An antibody Fv against a bacterial nuclear transport factor 2 family protein

The target is a bacterial protein of the nuclear transport factor 2 family, or possibly one domain of it.

Target sequence: MSKIEDDAACRDLAIRALRALDERDYDHVAASFDSDGIWERGGVELTGPAAVKGALEKRPPDLETRHITSNMTVDFTSNDLATVRYNLLAYAQTATQAYHLHAIFDATDQVLRDGECWRFSRRSVVASFATLG

Starting antibody: VH: DVQLQESGPSLVKPSQTLSLTCSVTGDSVTSQIWSWIRKFPGNRLEYMGYVNQAGAPFYNPSLKSRISITRDTSKNQYYLDLNSVTTEDTATYYCANGRLAYWGQGTLVTVSA VL: DIVLTQSPATLSVTPGNSVSLSCRASQSIIRFLHWYQQKSHESPRLLIKFAKLLESGIPSRFSGSGSGTDFTLSINSVETEDFGMYFCQQSFTSNKTFGGGTKLEIK

Computed backbone of the complex, before any changes:
């Protein structure tokens, strides 16, 4: 595989998993992780696809989200290991709260190759900006 | 290539602690999850647990009070301790990586008076 | 715990014929199902990962299919080196589990 094809595949993995999240396709989100992959968010680590899917199934049924990626870069540490970094704009709406920007995160995805596929070994987000002033 | 090698006693008396070492070459013990699996007589495989990249373990609930999985990053090794063994712990013990793609050769441990 | 039920327990086949081995999960594991071969006195060998991806170095006569709860390992034109035990294994949960195995033996 060319380096350009791998770069595109790593970006596509991150983007499609976020689209699946917004579409409530939690099987797709879980399947994007390695079996031992970790999703770290809000100080909580979710280890493995069952934990990922279980946590997502607890999202409020009236919550609608749109996750928008920007400033995305891919850095390869080997032919089979890469880090995808981006800003993640999370927009939300509920039955009682109009569509609004909920958060901006610094997102870091560590990804590993599995043949022609890439999977998350670790996803993490850190809030970029505080609301304190 | 990643290579794993089990070492430890082949015979353990009931009520004692079974202690095994897995030596890892070709990769760091901190780079991924590392697992212990055993195969009982009669070809039943049981996943025992792992130690993750941060050194935190997961244990099979059926073993949780008796099992400890730890590592030593300076020696590039990880360990299995299984307390209070009985003859039903007689099995071939394997170390393996997190995806269970690389396995050691296995070591038979017999628990007998 | 997720229970994996393999059938049949024993499968007798004449070399050159094709076979299919079944693995059923007690709940959906999406595609987090893997297949292993274990011959006498050897460690398990990964054949198929994530239900249908062939592991590097495994002959193309091996293939996997299925998702959710029902999975199949197929061996097209069985060769004499293929006889032995076959296990499925799920990695959907951290408490990974194995099926009881299918013994593939010469008819």
């Amino acid at each position: 595989m060319s380096k350009i094809e791998d770069d595109a595949a790593c970006r596509d993995l991150a983007i499609r998993a976020l689209r699946a999240l917004d579409e409530r396709d939690y099987d797709h989100v879980a399947a994007s992780f390695d079996s031992d992959g970790i999703w770290e968010r809000g100080g909580v680590e979710l280890t493995g696809p069952a934990a990922v899917k279980g946590a997502l199934e607890k999202r409020p049924p009236d919550l609608e989200t749109r996750h928008i990626t920007s400033n995305m870069t891919v850095d390869f540490t080997s032919n089979d290991l890469a880090t995808v970094r981006y800003n993640l704009l999370a927009y939300a709406q509920t039955a009682t709260q109009a569509y609004h920007l909920h958060a901006i995160f610094d997102a870091t995805d560590q990804v590993l190759r599995d043949g022609e596929c890439w999977r998350f070994s670790r996803r993490s987000v850190v809030a970029s900006f505080a609301t304190l002033g | 290539d990643v290579q794993l090698q089990e070492s430890g006693p082949s015979l353990v008396k009931p009520s004692q602690t079974l202690s095994l070492t897995c030596s890892v070459t070709g990769d760091s013990v901190t780079s991924q999850i590392w697992s212990w699996i055993r195969k009982f007589p009669g070809n039943r495989l049981e996943y025992m647990g792992y130690v993750n990249q941060a050194g935190a373990p997961f244990y099979n609930p059926s073993l949780k009070s008796r099992i400890s999985i730890t590592r030593d990053t300076s020696k590039n090794q990880y360990y299995l301790d299984l307390n209070s063994v009985t003859t039903e712990d007689t099995a071939t013990y394997y170390c393996a990586n997190g995806r269970l793609a690389y396995w050691g050769q296995g070591t038979l441990v017999t628990v007998s008076a | 715990d997720i229970v994996l039920t393999q059938s049949p327990a024993t499968l007798s086949v004449t070399p050159g014929n094709s076979v299919s081995l079944s693995c059923r999960a007690s709940q959906s594991i999406i595609r987090f199902l893997h297949w292993y071969q274990q011959k006498s006195h050897e460690s398990p060998r990964l054949l198929i990962k994530f239900a249908k991806l062939l592991e590097s170095g495994i002959p193309s006569r091996f293939s996997g299919s299925g998702s959710g709860t029902d999975f199949t390992l197929s061996i097209n034109s069985v060769e004499t080196e293929d006889f032995g035990m076959y296990f499925c294994q799920q990695s959907f949960t951290s408490n990974k589990t194995f099926g009881g195995g299918t013994k593939l033996e010469i008819k």

The site spans helix residues D27, A30, A31, P49, A50 and K53, the loop from F33 to D36, and strand residues T47, L112, R113, D114 and R119. HC and LC mark the antibody's heavy and light chains, each numbered sequentially rather than by an antibody scheme. Every structure and outcome here is a computed prediction, with nothing measured in an assay.

1. HC Q32E + HC G98S + HC A101E. G98 grazes target D36, while the other two make no steady contact. Predicted affinity decreases sharply from the starting design, which is kept. The variant cannot be placed reliably. Two added carboxylates may be repelled by this aspartate-rich site, or serine may crowd the space that glycine leaves.

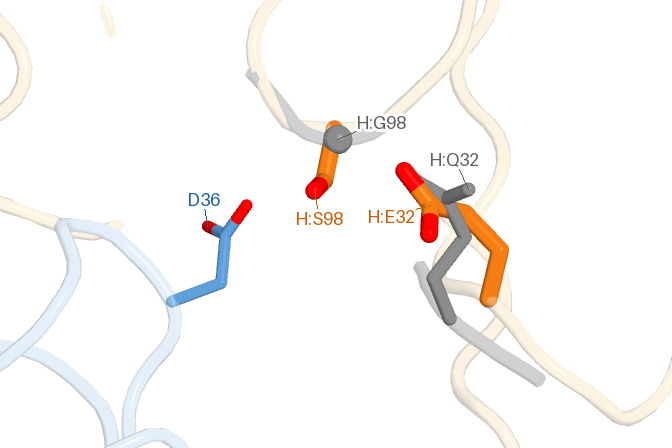
HC G98S and HC Q32E near target D36, overlaid on the earlier pose, with old side chains gray, new ones orange and target residues blue. Here and below, any dashes link polar atoms that lie close in one sampled model; the text goes by what most predictions agree on, which may be fewer bonds.

2. HC V29I + LC L53I + LC T93I. V29 has no steady contact, L53 brushes target D114, C117 and R119, and T93 rests against target A50. Predicted affinity increases, making this the best design so far. I29 still lacks contact, I53 brushes only D114 and R119, and I93 stays on A50. Isoleucine may suit that alanine's methyl group better than polar threonine does, but no mutation can be credited individually.

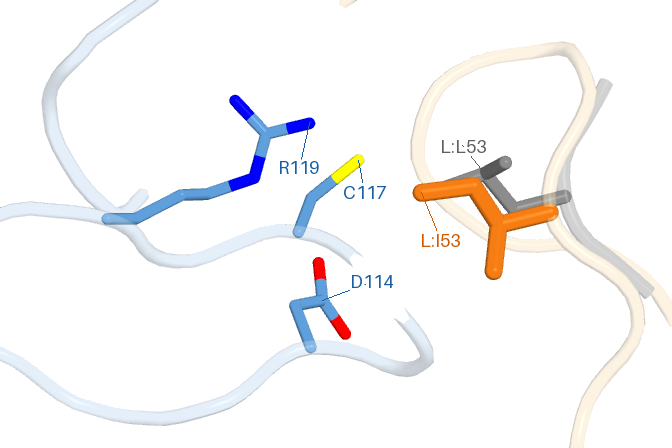
LC L53I with target D114, C117 and R119.

3. HC I33R + LC K49Y. I33, in CDR-H1, lies against target D36, and framework residue K49 forms a salt bridge with target D114. The result is a large decrease in predicted affinity, and the pair is dropped. No dependable pose emerges. Tyrosine cannot supply lysine's charge, and arginine, though attracted to aspartate, may be too long here.

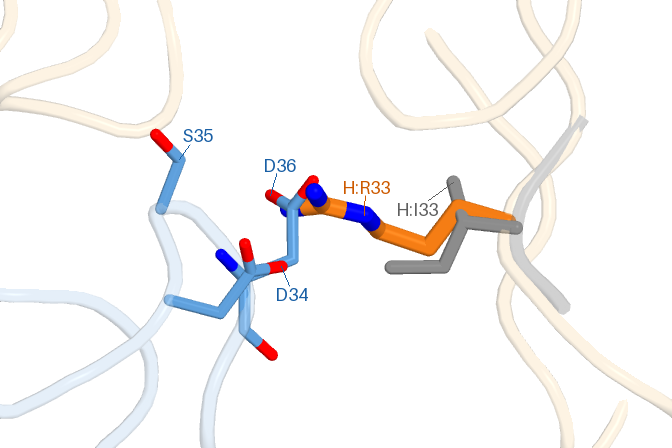
HC I33R overlaid on the earlier pose, with target D34, S35 and D36.

4. LC R31L + LC I53L. R31, in CDR-L1, just reaches target A31, and I53 brushes target D114 and R119. Predicted affinity increases, and this variant becomes the best design so far. L31 now sits against A31, while the restored L53 keeps the same faint contacts. The new nonpolar contact is a plausible cause, although the reversion may contribute.

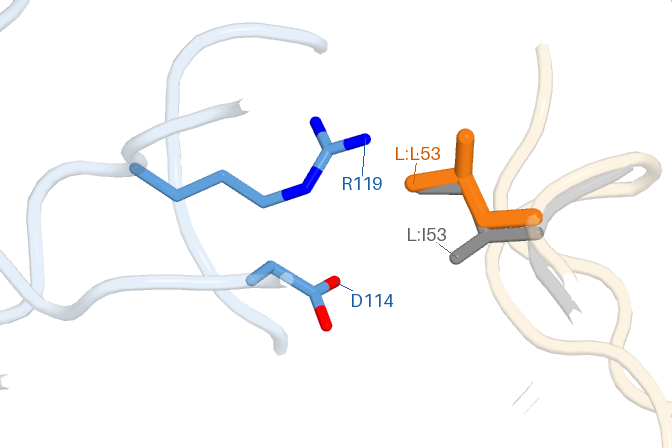
LC I53L with target D114 and R119.

5. HC L100F + LC F32Q + LC S94T. L100 has no steady contact, F32 covers target A30, A31 and P49, and S94 grazes target T47. Predicted affinity decreases steeply, so none is kept. Q32 holds only P49, F100 finds no partner, and T94 skims target D36 and T47. LC L31 loses A31, while LC I30 picks up both alanines and HC R99 presses closer to target D114. Polar glutamine probably covers the nonpolar patch poorly.

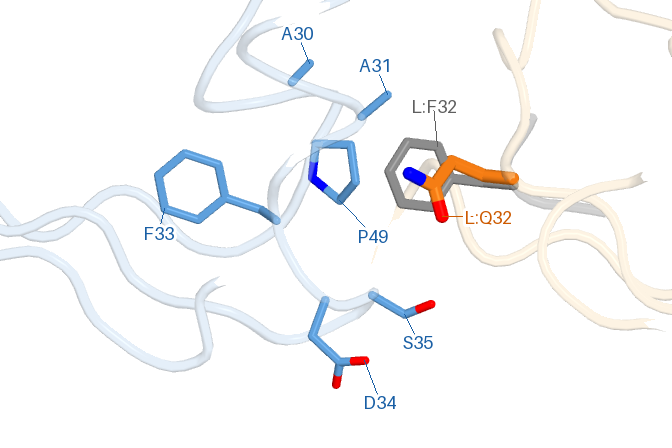
LC F32Q with target A30, A31, the F33 to S35 stretch and P49.

6. HC G98H + LC I30Y + LC F50Y. G98 grazes target D36, I30 lies against target D27, and F50 against target D114 and R119. A large decrease in predicted affinity rules out this set. The binding pose becomes uncertain. All three side chains grow, so crowding is plausible.

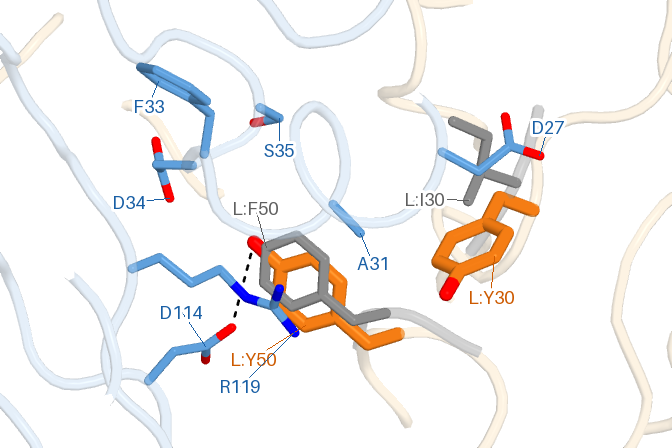
LC F50Y and LC I30Y amid target residues including D27, D114 and R119.

7. HC A56D + LC L31Y + LC N95L. Only L31 has a steady contact, with target A31. Predicted affinity decreases, and the best design so far stands. None of the new residues holds a contact. Losing A31 may explain the result, with tyrosine fitting less well than leucine, though the other mutations could act indirectly.

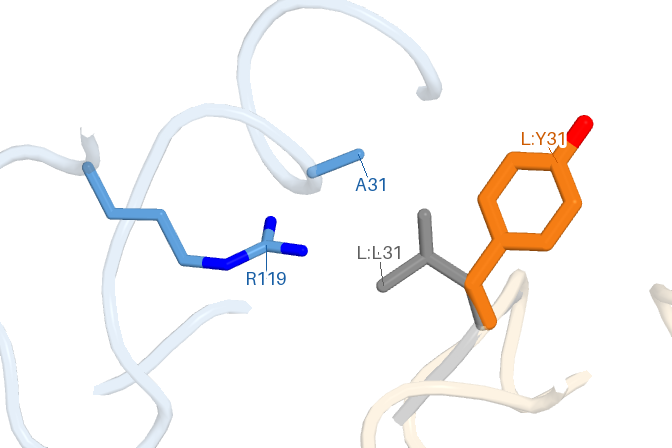
LC L31Y with target A31 and R119.

8. HC R99K + LC F32W + LC F92W. R99, in CDR-H3, forms salt bridges with target D34 and D114, and F32 covers target A30, A31 and P49. F92, in CDR-L3, lies over target P49 and A50, with a backbone-to-backbone hydrogen bond to A50. Predicted affinity decreases greatly, and the variant is discarded. Its placement is unreliable. Two tryptophans may overfill the space around P49, and lysine has less reach than arginine.

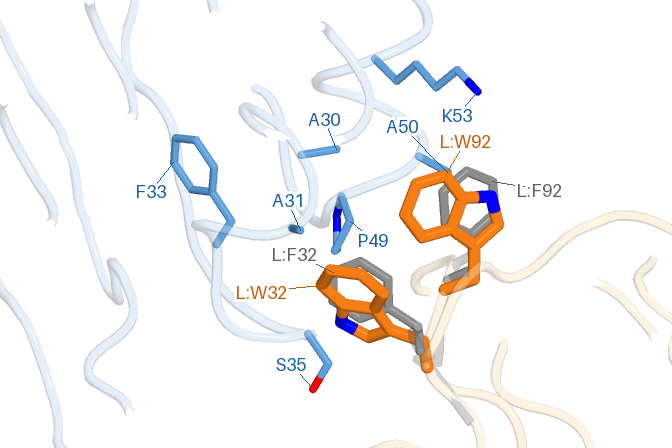
LC F32W and LC F92W near target A30, A31, P49 and A50.

9. HC L100F + LC F32Q. This repeats variant 5 without LC S94T, replacing the noncontacting L100 and the ring over target A30, A31 and P49. Again the decrease in predicted affinity is large, and neither is kept. This time no trustworthy pose is found. The loss therefore does not require S94T, and removing the ring is the likelier cause, though L100F could disturb CDR-H3.

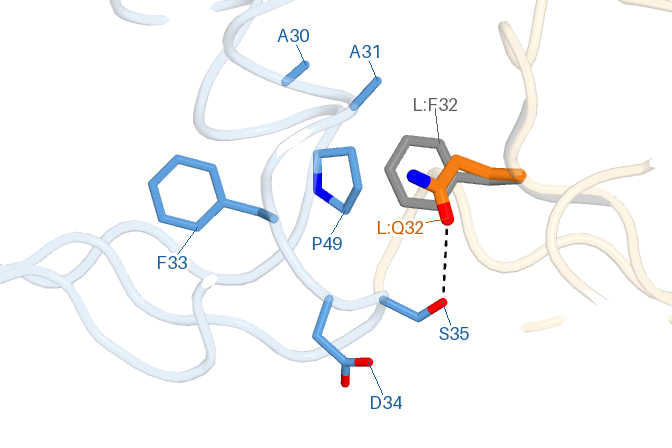
LC F32Q near target A30, A31 and P49.

10. HC R99H + LC F32L. R99 bridges target D34 and D114, and F32 covers target A30, A31 and P49. Predicted affinity decreases markedly, leaving the best design so far unchanged. The complex cannot be modelled with confidence. Histidine is short and mostly neutral, and leucine lacks a broad flat face, so both contacts may suffer.

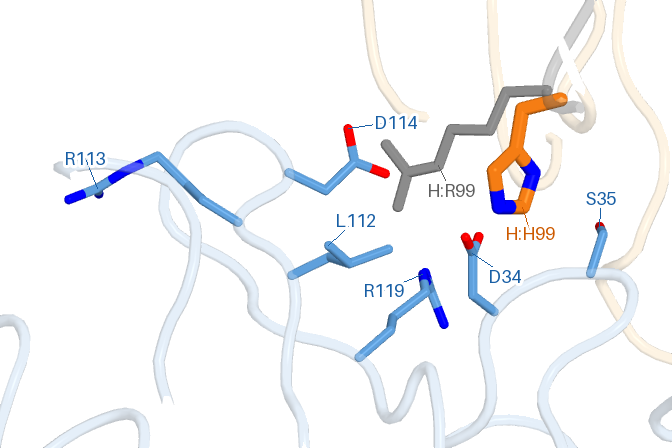
HC R99H overlaid on the earlier pose, near target D34, D114 and R119.

11. LC F50W + LC K96N. F50, in CDR-L2, rests on target D114 and R119, and K96, in CDR-L3, forms a salt bridge with target D36. The pair brings a large decrease in predicted affinity and is dropped. W50 keeps both partners, but N96 has none, which points to the missing salt bridge.

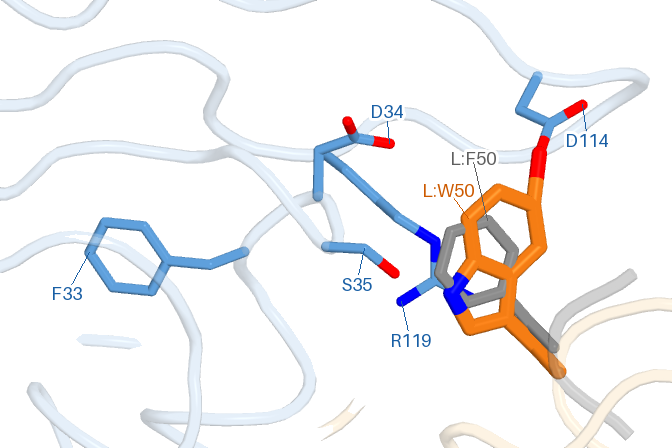
LC F50W near target D114 and R119.

12. HC I33V + LC F92A. I33 lies against target D36, and F92 covers target P49 and A50. Predicted affinity decreases heavily, so both original residues stay. No convincing pose remains. Both mutations remove nonpolar surface. Alanine could still make the backbone hydrogen bond to A50, but the ring may be what positions it.

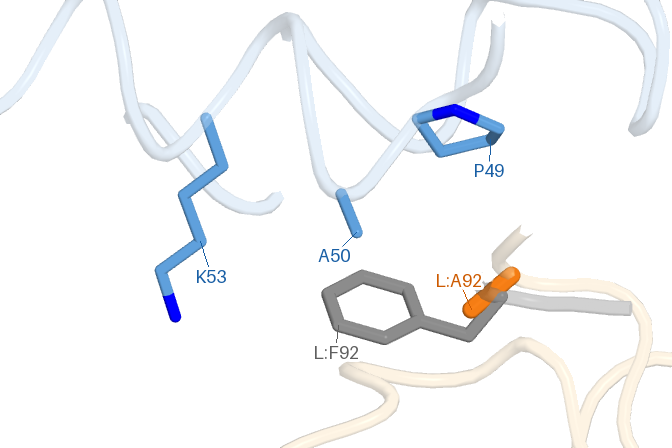
LC F92A with target P49, A50 and K53.

13. HC R99N + LC F92V. R99 pairs with target D34 and D114, and F92 sits over target P49 and A50. Here too predicted affinity decreases sharply, and the variant is set aside. Its orientation is uncertain. Neutral asparagine cannot form salt bridges, and valine probably covers too little of the proline.

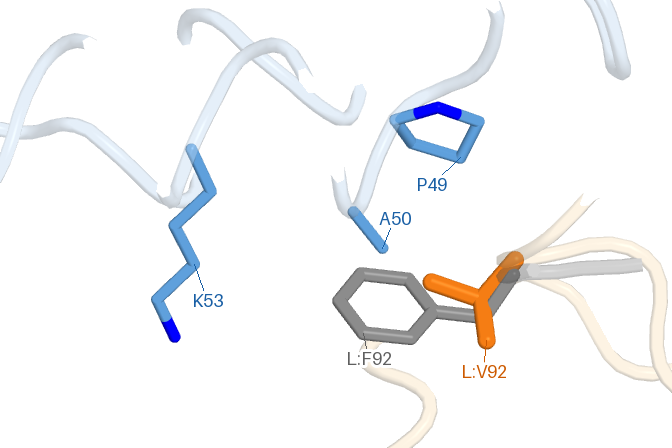
LC F92V overlaid on the earlier pose, with target P49, A50 and K53.

14. LC F50V + LC K96A. F50 contacts target D114 and R119, and K96 pairs with target D36. The decrease in predicted affinity is large, and neither mutation is retained. V50 keeps only R119, and A96 has no steady contact. As in variant 11, the D36 salt bridge disappears, making it the common suspect.

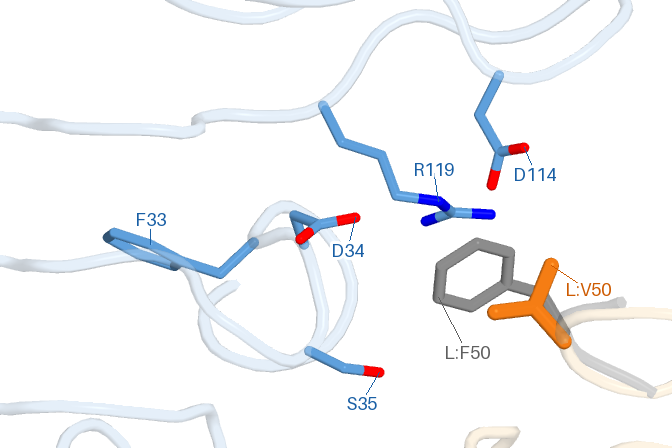
LC F50V near target D114 and R119.

15. HC R99K + LC F50V + LC L53I. R99 bridges target D34 and D114, F50 rests on target D114 and R119, and L53 brushes that same pair. Predicted affinity decreases, and the best design so far holds. K99 keeps D34 but trades D114 for target D36, while V50 and I53 only skim D114 and R119. A looser hold on D114 is the likely cost. The loss is milder than in variant 14, which shares F50V, again suggesting that LC K96 matters.

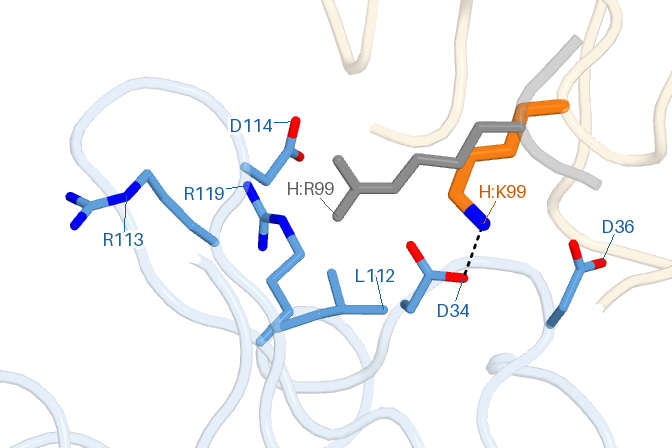
HC R99K near target D34, D36 and D114.

The best design overall is variant 4, carrying HC V29I + LC R31L + LC T93I. Its predicted affinity is far higher than the starting design's, and its interface is modelled with confidence.

Final antibody: VH: DVQLQESGPSLVKPSQTLSLTCSVTGDSITSQIWSWIRKFPGNRLEYMGYVNQAGAPFYNPSLKSRISITRDTSKNQYYLDLNSVTTEDTATYYCANGRLAYWGQGTLVTVSA VL: DIVLTQSPATLSVTPGNSVSLSCRASQSIILFLHWYQQKSHESPRLLIKFAKLLESGIPSRFSGSGSGTDFTLSINSVETEDFGMYFCQQSFISNKTFGGGTKLEIK

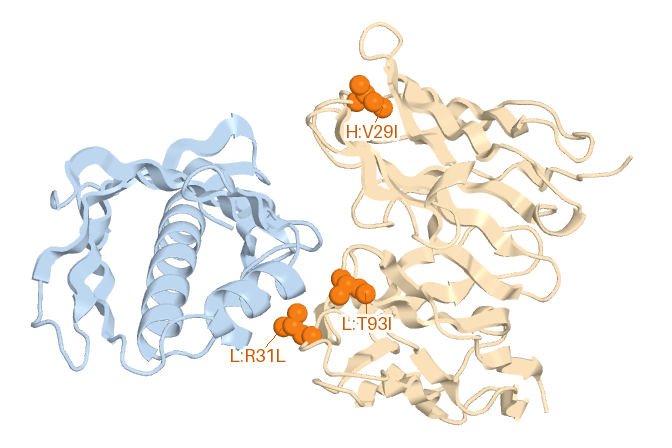
The whole final complex, with the target pale blue, the antibody pale orange and side chains that differ from the start as orange spheres.

The predictions favor positive charges facing the target's aspartates: arginine at HC 99 for D34 and D114, lysine at LC 49 for D114, and lysine at LC 96 for D36. They favor phenylalanine at LC 32 and LC 92 over the target's alanines and P49, and at LC 50 against D114 and R119. Around these, aliphatic side chains appear to fit: leucine at LC 31 and isoleucine at LC 30, LC 93 and HC 33. The hydrogen bonds from LC S91 to target S35 and from the LC 92 backbone to target A50 also persist in the final design.

The predictions argue against neutralizing those charges, resizing the rings, replacing HC G98 or adding acidic residues nearby. Because every variant combines mutations, each preference at a single position remains an inference.